Interviewer: The target is the ATP-dependent Clp protease adaptor protein ClpS from Bacteroidota: MATIEKTQTETDVLEYVAINNEIVLFNDDVNTFDHVINTLIRVCHHEELQAEQCALLVHYKGKCVVKTGTFDELKPQCSSLLEAGLSAEII

The starting nanobody, numbered sequentially along its chain, is: QVQLQESGGGLVQPGGSLRLSCAASGFTVSSYTMSWVRQAPGEGREWVSVIFRISGRAYYVDSVKGRFTIARDNVKNTLYLLMDSLKSDDTAVYYCAKDMLLKPSGPNDYWGQGTQVTVSS

Predicted complex (target, then binder):
Amino acid sequence: MATIEKTQTETDVLEYVAINNEIVLFNDDVNTFDHVINTLIRVCHHEELQAEQCALLVHYKGKCVVKTGTFDELKPQCSSLLEAGLSAEII
Amino acid sequence: QVQLQESGGGLVQPGGSLRLSCAASGFTVSSYTMSWVRQAPGEGREWVSVIFRISGRAYYVDSVKGRFTIARDNVKNTLYLLMDSLKSDDTAVYYCAKDMLLKPSGPNDYWGQGTQVTVSS
């Protein structure tokens, strides 16, 4: 987590915190467990146990954080997840 | 053609045990992630257990953890669910599934006919 300081001094100025971004994978009813797991290993470089745990969390909780990093690092990975048909967002 | 046939269900008292079988044809059980799913009367389908193709690890929904065991027999090409310490809340039709959808929304995956398990005192 990094902090971005706003340079303005006005009373309603908020101090911005530069937050590490996350790719969040959301549940869907079109992709199989195996497809999700294989894609996470290929795109996000998960170990097989990690990918299995994420797929279970997506199933049970509806979502799972699958990668953290800067926006620039995550953008190509998120794009690849979307191209593979997964429901992913950078937050 | 892919076929799955569940068997081994029945009526059992609380605390009892059952072994469910899922005979597979048209594919090799060990080559796919395999699951057990159940559906209680008036409820949606609930994932019970999975055995993952890649790792061979088994996972269970919390309500059955420690009581149920999923297993594969590659010689018989059969998936099993060993159920111990059965409770009335385990009453459901049990289905096995090949490479289940992340969200089990219906029979788009190949599921069998199911086998009824009834736990009553």
């Amino acid at each position: 987590m990094a902090t971005i300081e706003k340079t303005q001094t006005e009373t309603d100025v908020l101090e911005y915190v530069a937050i590490n971004n996350e790719i969040v994978l959301f549940n869907d009813d079109v992709n199989t467990f195996d497809h999700v797991i294989n894609t996470l290993i290929r795109v996000c470089h998960h170990e097989e146990l990690q990918a299995e745990q994420c797929a279970l969390l997506v199933h049970y909780k509806g979502k799972c954080v699958v990668k953290t990093g800067t926006f620039d690092e995550l953008k190509p990975q998120c794009s690849s997840l979307l191209e593979a048909g997964l429901s992913a967002e950078i937050i | 053609q892919v076929q799955l046939q569940e068997s081994g269900g029945g009526l059992v008292q609380p605390g009892g045990s059952l072994r469910l079988s899922c005979a597979a044809s048209g594919f090799t059980v060990s080559s796919y992630t395999m699951s057990w799913v159940r559906q209680a009367p008036g409820e949606g389908r609930e994932w019970v257990s999975v055995i993952f193709r890649i790792s061979g690890r088994a996972y269970y929904v919390d309500s059955v953890k420690g009581r149920f065991t999923i297993a594969r027999d590659n010689v018989k090409n059969t998936l099993y669910l060993l159920m111990d310490s059965l409770k009335s809340d385990d009453t459901a039709v049990y289905y096995c599934a090949k490479d289940m959808l992340l969200k089990p929304s219906g029979p788009n995956d190949y599921w069998g006919q199911g086998t009824q398990v009834t736990v009553s005192s």

Designer: All structures and binding effects here are computed, and would take experiments to confirm.

Interviewer: Is the binder replacement M100W a predicted gain, loss or neutral for binding?

Designer: A large loss. In CDR3, M100 lies against the target's F33, and their backbones share a hydrogen bond. The variant has no reliable pose, so I can only infer that tryptophan is too bulky here. M100 stays.

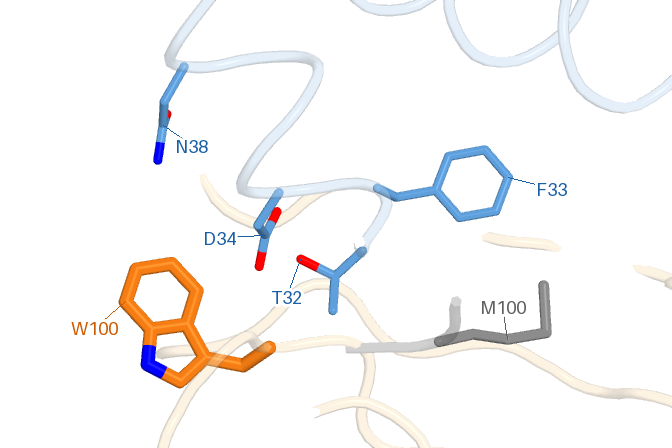
M100W overlaid on the earlier pose near target T32, F33 and D34, with the old side chain gray, the new orange and target residues blue. Here and below, any dashes link polar atoms that lie close in one sampled model; the description keeps to bonds found in a majority of the models.

Interviewer: What happens to binding with L102Q?

Designer: It is predicted to be roughly unchanged. This CDR3 leucine nestles among target N27, F33, V36, A55 and V58. Glutamine still touches F33 and V36, keeps the backbone bonds to target N31 and H59, and hydrogen-bonds to the A55 backbone, perhaps offsetting lost packing. Leucine is retained.

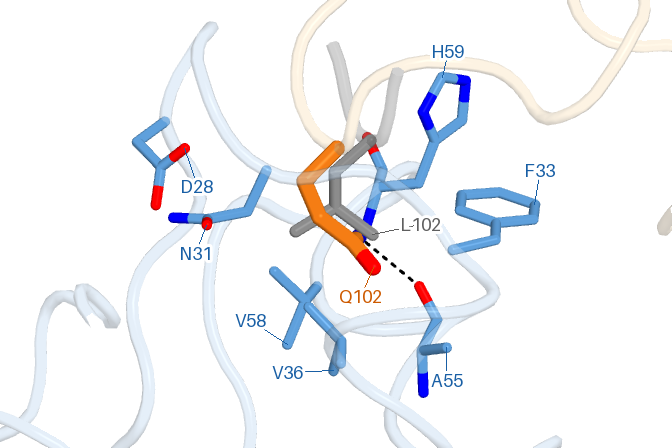
L102Q among target N31, F33, V36, A55 and H59.

Interviewer: Do D99Y, M100L and L101N together impair binding?

Designer: Yes, severely, in the prediction. These CDR3 positions originally meet target V30, T32, F33 and D34, where a loop runs into a helix. The variant cannot be placed with confidence, and this round singles out no culprit. All three are dropped.

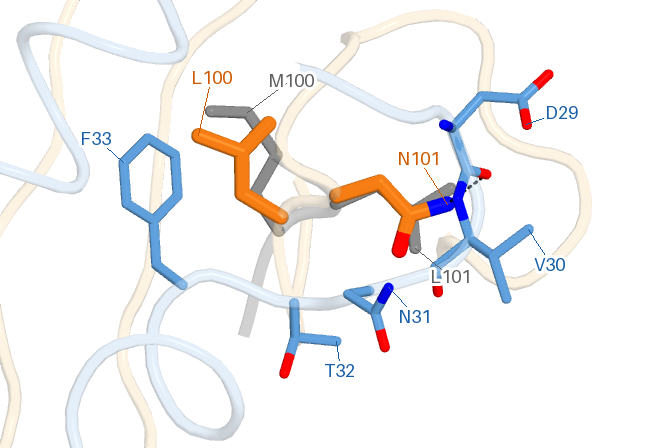
L101N and M100L beside target residues D29 through F33.

Interviewer: What does D109N do to the strength of the complex?

Designer: Nothing notable is predicted. Neither side chain at this CDR3 position holds a lasting target contact, although binder K103 loses its backbone bond to target D28. The parent sequence stands.

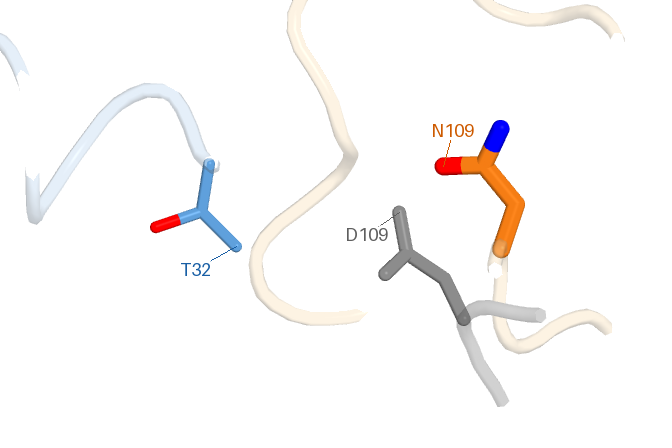
D109N with target T32.

Interviewer: How would you label I54R: gain, loss or neutral?

Designer: A predicted gain. In CDR2, isoleucine merely rests against the target's E48. Arginine keeps that contact and adds a salt bridge to E48 and a hydrogen bond to target N38. A long, positive side chain seems to suit this acidic helical surface. R54 enters the parent sequence.

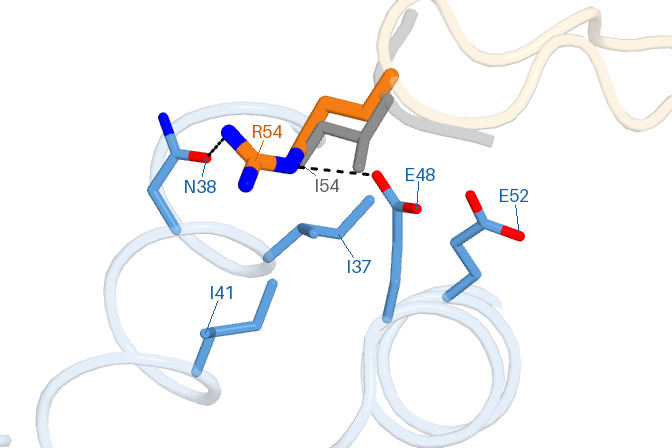
I54R near target N38, E48 and E52.

Interviewer: What happens if we go with T33K, R54M and Y59I?

Designer: Predicted binding gets much weaker. In the parent sequence, T33 in CDR1 hydrogen-bonds to target D34, while R54 and Y59 in CDR2 bond to target N38, E48 and E52. Methionine and isoleucine cannot supply those polar links, but with no trustworthy pose the cause remains open. None is kept.

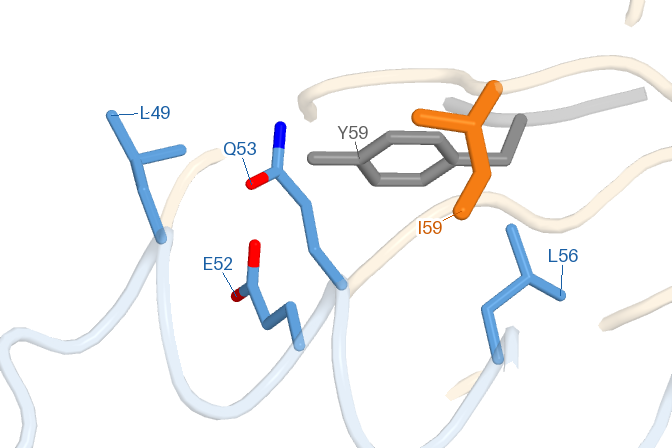
Y59I beside target L49, E52, Q53 and L56.

Interviewer: Does R53G impair binding?

Designer: No, modelled binding is left intact. Glycine gives up this CDR2 arginine's salt bridge to target D34, while binder D99 gains contacts with target T32 and D34. The bridge appears dispensable, or its loss is compensated. The parent sequence is unchanged.

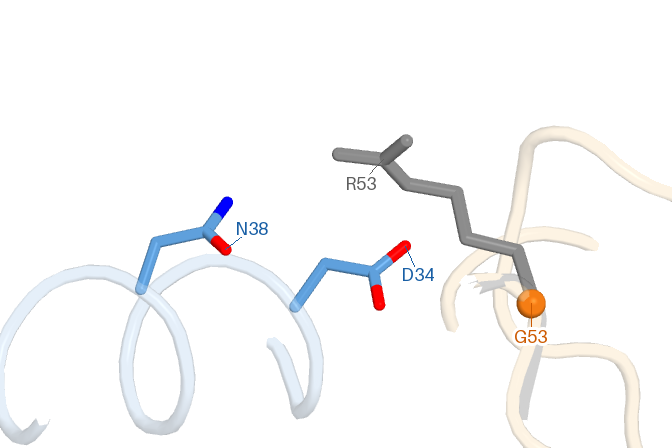
R53G near target D34 and N38.

Interviewer: What do T33R, F52R and S55K do to the complex?

Designer: They are predicted to weaken it greatly. F52 in CDR2 normally sits against target F33, I37, E52 and L56, while binder T33 and S55 hydrogen-bond to target D34 and E52. No dependable pose emerges. Long, positive side chains may fit poorly despite the nearby acids, and the set is discarded.

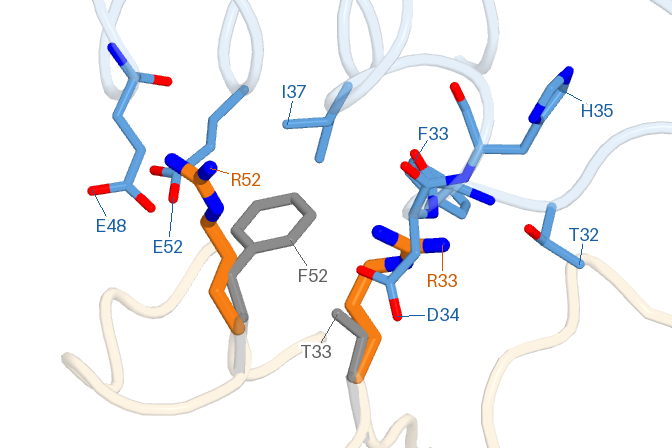
F52R and T33R overlaid on the earlier pose near target F33, D34, I37 and E52.

Interviewer: Is L102S a gain, a loss or neutral?

Designer: A large predicted loss, with no convincing pose. Since polar glutamine is tolerated here, the likelier problem is size: serine may be too short to fill the space by target F33 and V36. L102 stays.

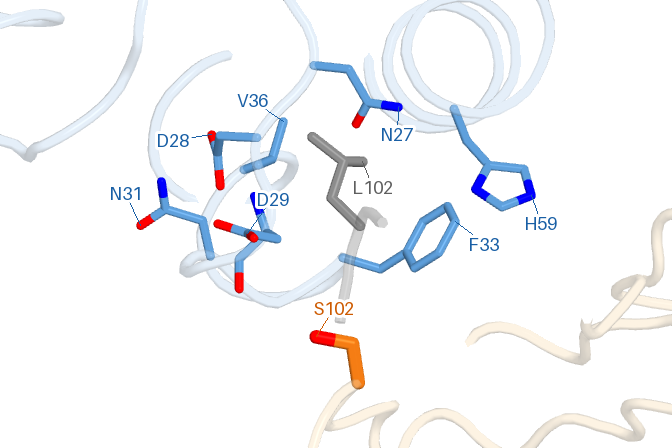
L102S overlaid on the earlier pose near target N27, F33, V36 and H59.

Interviewer: What happens to binding with D99N?

Designer: It gets weaker in the prediction. Asparagine removes a negative charge close to target D34 and still touches target T32, which sounds favorable. Binder R54 loses its packing against target E48, but the local contacts do not explain the result. D99 remains.

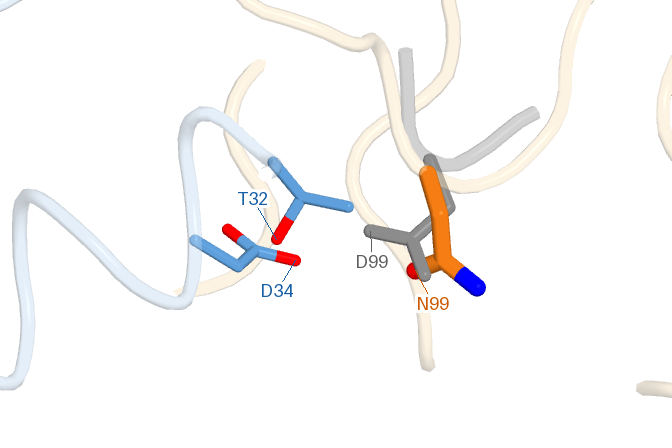
D99N beside target T32 and D34.

Interviewer: Do R53P, R54L and S105T impair binding?

Designer: Yes, computed binding is impaired. The salt bridges to target D34 and E48 and the bond to target N38 give way to glancing contacts. Position 105 in CDR3 only grazes target D29 either way. Losing R54 plausibly matters, given its earlier benefit, but this round does not isolate it. None carries forward.

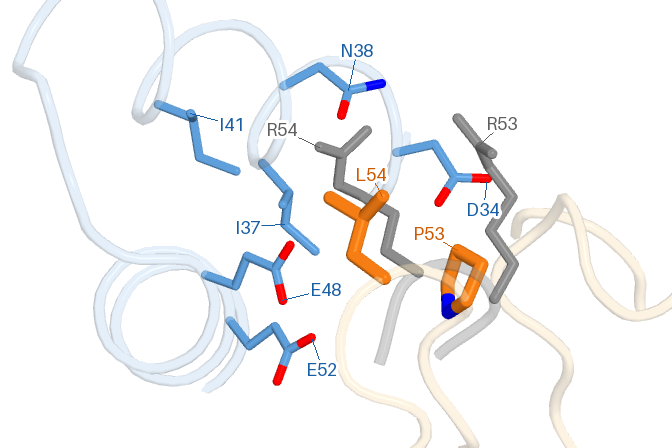
R54L and R53P near target D34, N38, I41 and E48.

Interviewer: What does L102M do to the strength of the complex?

Designer: Nothing notable, by prediction. Methionine preserves both backbone bonds and, like leucine, contacts target F33, V36, A55 and V58. That fits a site that needs a side chain of sufficient length. The parent sequence keeps leucine.

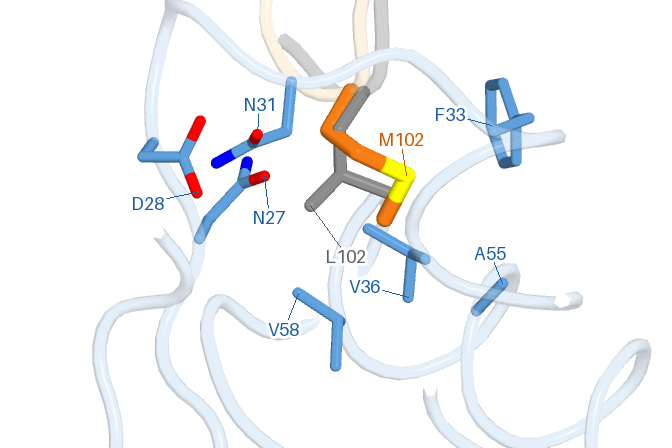
L102M among target F33, V36, A55 and V58.

Interviewer: Gain, loss or neutral for L101N alone?

Designer: Neutral, as modelled. Leucine's contacts with target V30 and T32 are traded for ones with D29 and N31, including a hydrogen bond to the D29 backbone. This suggests that the earlier triple containing L101N suffers from D99Y, M100L or the combination. Asparagine is not adopted.

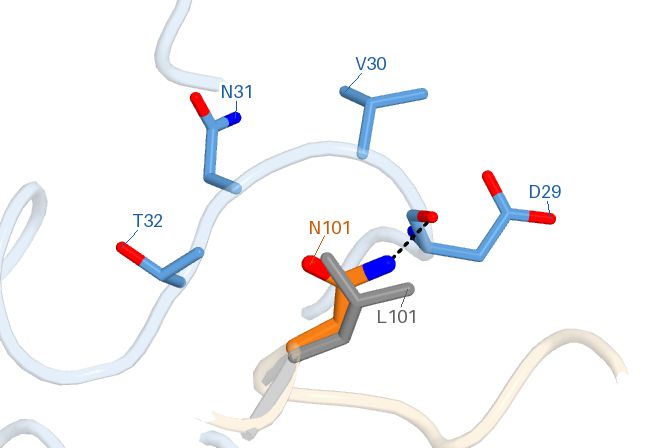
L101N beside target D29, V30, N31 and T32.

Interviewer: What happens if we go with A58T, L101P and P104L?

Designer: Predicted binding improves. In CDR3, P101 shifts its contact to target D29, and L104 leans on target H59, which proline only brushes. Position 58 in CDR2 has no stable target contact before or after. Binder D99 also gains hydrogen bonds to target T32 and the F33 backbone. The loop may sit better, though no single replacement can take credit. All three join the parent sequence.

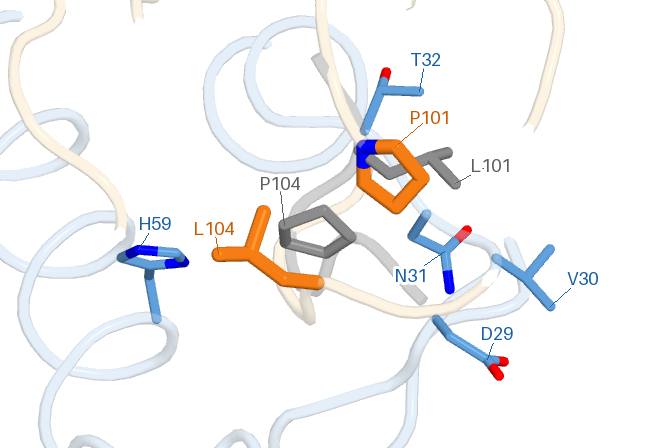
L101P and P104L with target D29, V30, T32 and H59.

Interviewer: Does R53S impair binding?

Designer: No, it is predicted to improve it. Arginine's salt bridge to target D34 and bond to target N38 yield to a serine hydrogen bond with D34, while binder L102 gains contact with target A55. Glycine is neutral in an earlier parent sequence, so being small yet able to bond may be what helps. S53 is kept.

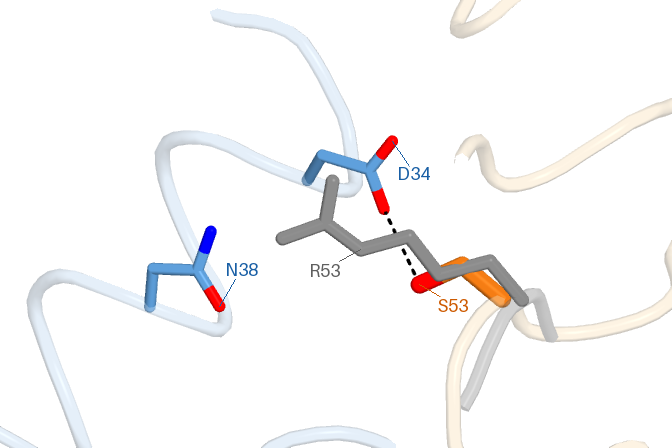
R53S near target D34 and N38.

Interviewer: What do T33E, F52Y and S53R do to the complex?

Designer: They weaken it sharply in the prediction. Binder E33 loses threonine's hydrogen bonds to target D34 and brings a like charge beside it. Binder Y52 bonds to the target's E52 backbone but leaves L56, and R53 restores its salt bridge while undoing the previous gain. Binder D99 also loses its hydrogen bonds to target T32, F33 and D34. Charge repulsion may contribute, but the effects are entangled. The set is rejected.

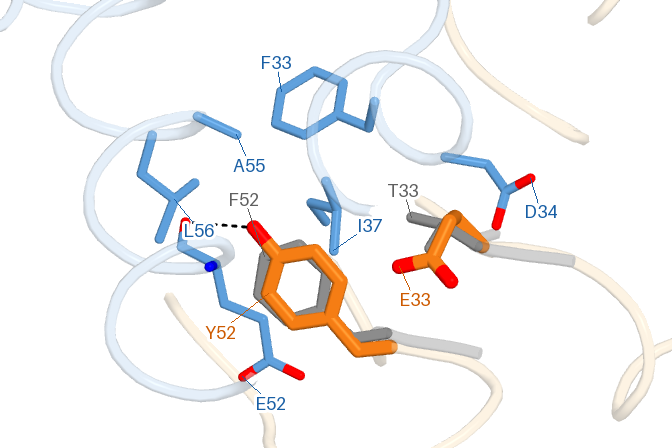
F52Y and T33E near target F33, D34, E52 and L56.

Interviewer: Which design comes out best overall?

Designer: The one carrying R53S, I54R, A58T, L101P and P104L. Its predicted binding is far better than the starting nanobody's, with moderate confidence in the modelled interface.

Its sequence is: QVQLQESGGGLVQPGGSLRLSCAASGFTVSSYTMSWVRQAPGEGREWVSVIFSRSGRTYYVDSVKGRFTIARDNVKNTLYLLMDSLKSDDTAVYYCAKDMPLKLSGPNDYWGQGTQVTVSS

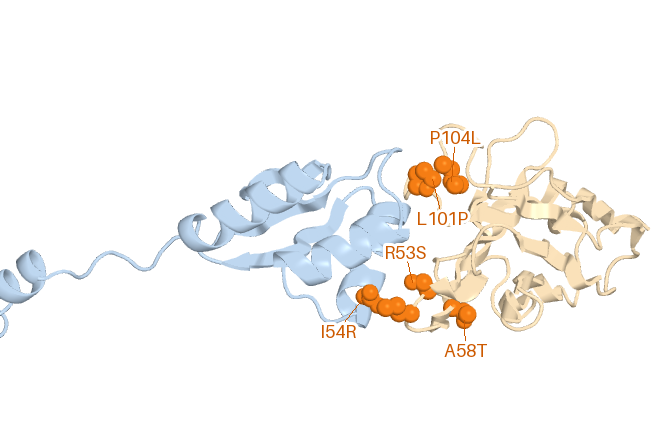
The whole final complex, with the target pale blue, the binder pale orange and side chains that differ from the start as orange spheres.

Interviewer: What does this target want from a binder?

Designer: The predictions favor a CDR3 that follows the target from N27 to D34, with backbone bonds from binder M100, L102 and K103. Position 102 needs enough side chain to fill the space by target F33 and V36: leucine, methionine or glutamine. Aspartate is preferred to asparagine at 99, while 101 is more tolerant. P101 and L104 are favored as a set with T58.

Against the target's helices, they favor arginine at binder position 54 for target E48 and N38, and serine at 53 for target D34. Binder T33 also bonds to D34, and F52 and framework W47 cover the area around target L56, though none of those three is varied alone.

They argue against tryptophan at 100, serine at 102, and combinations that put charged residues at binder position 33 or strip CDR2 of its polar contacts.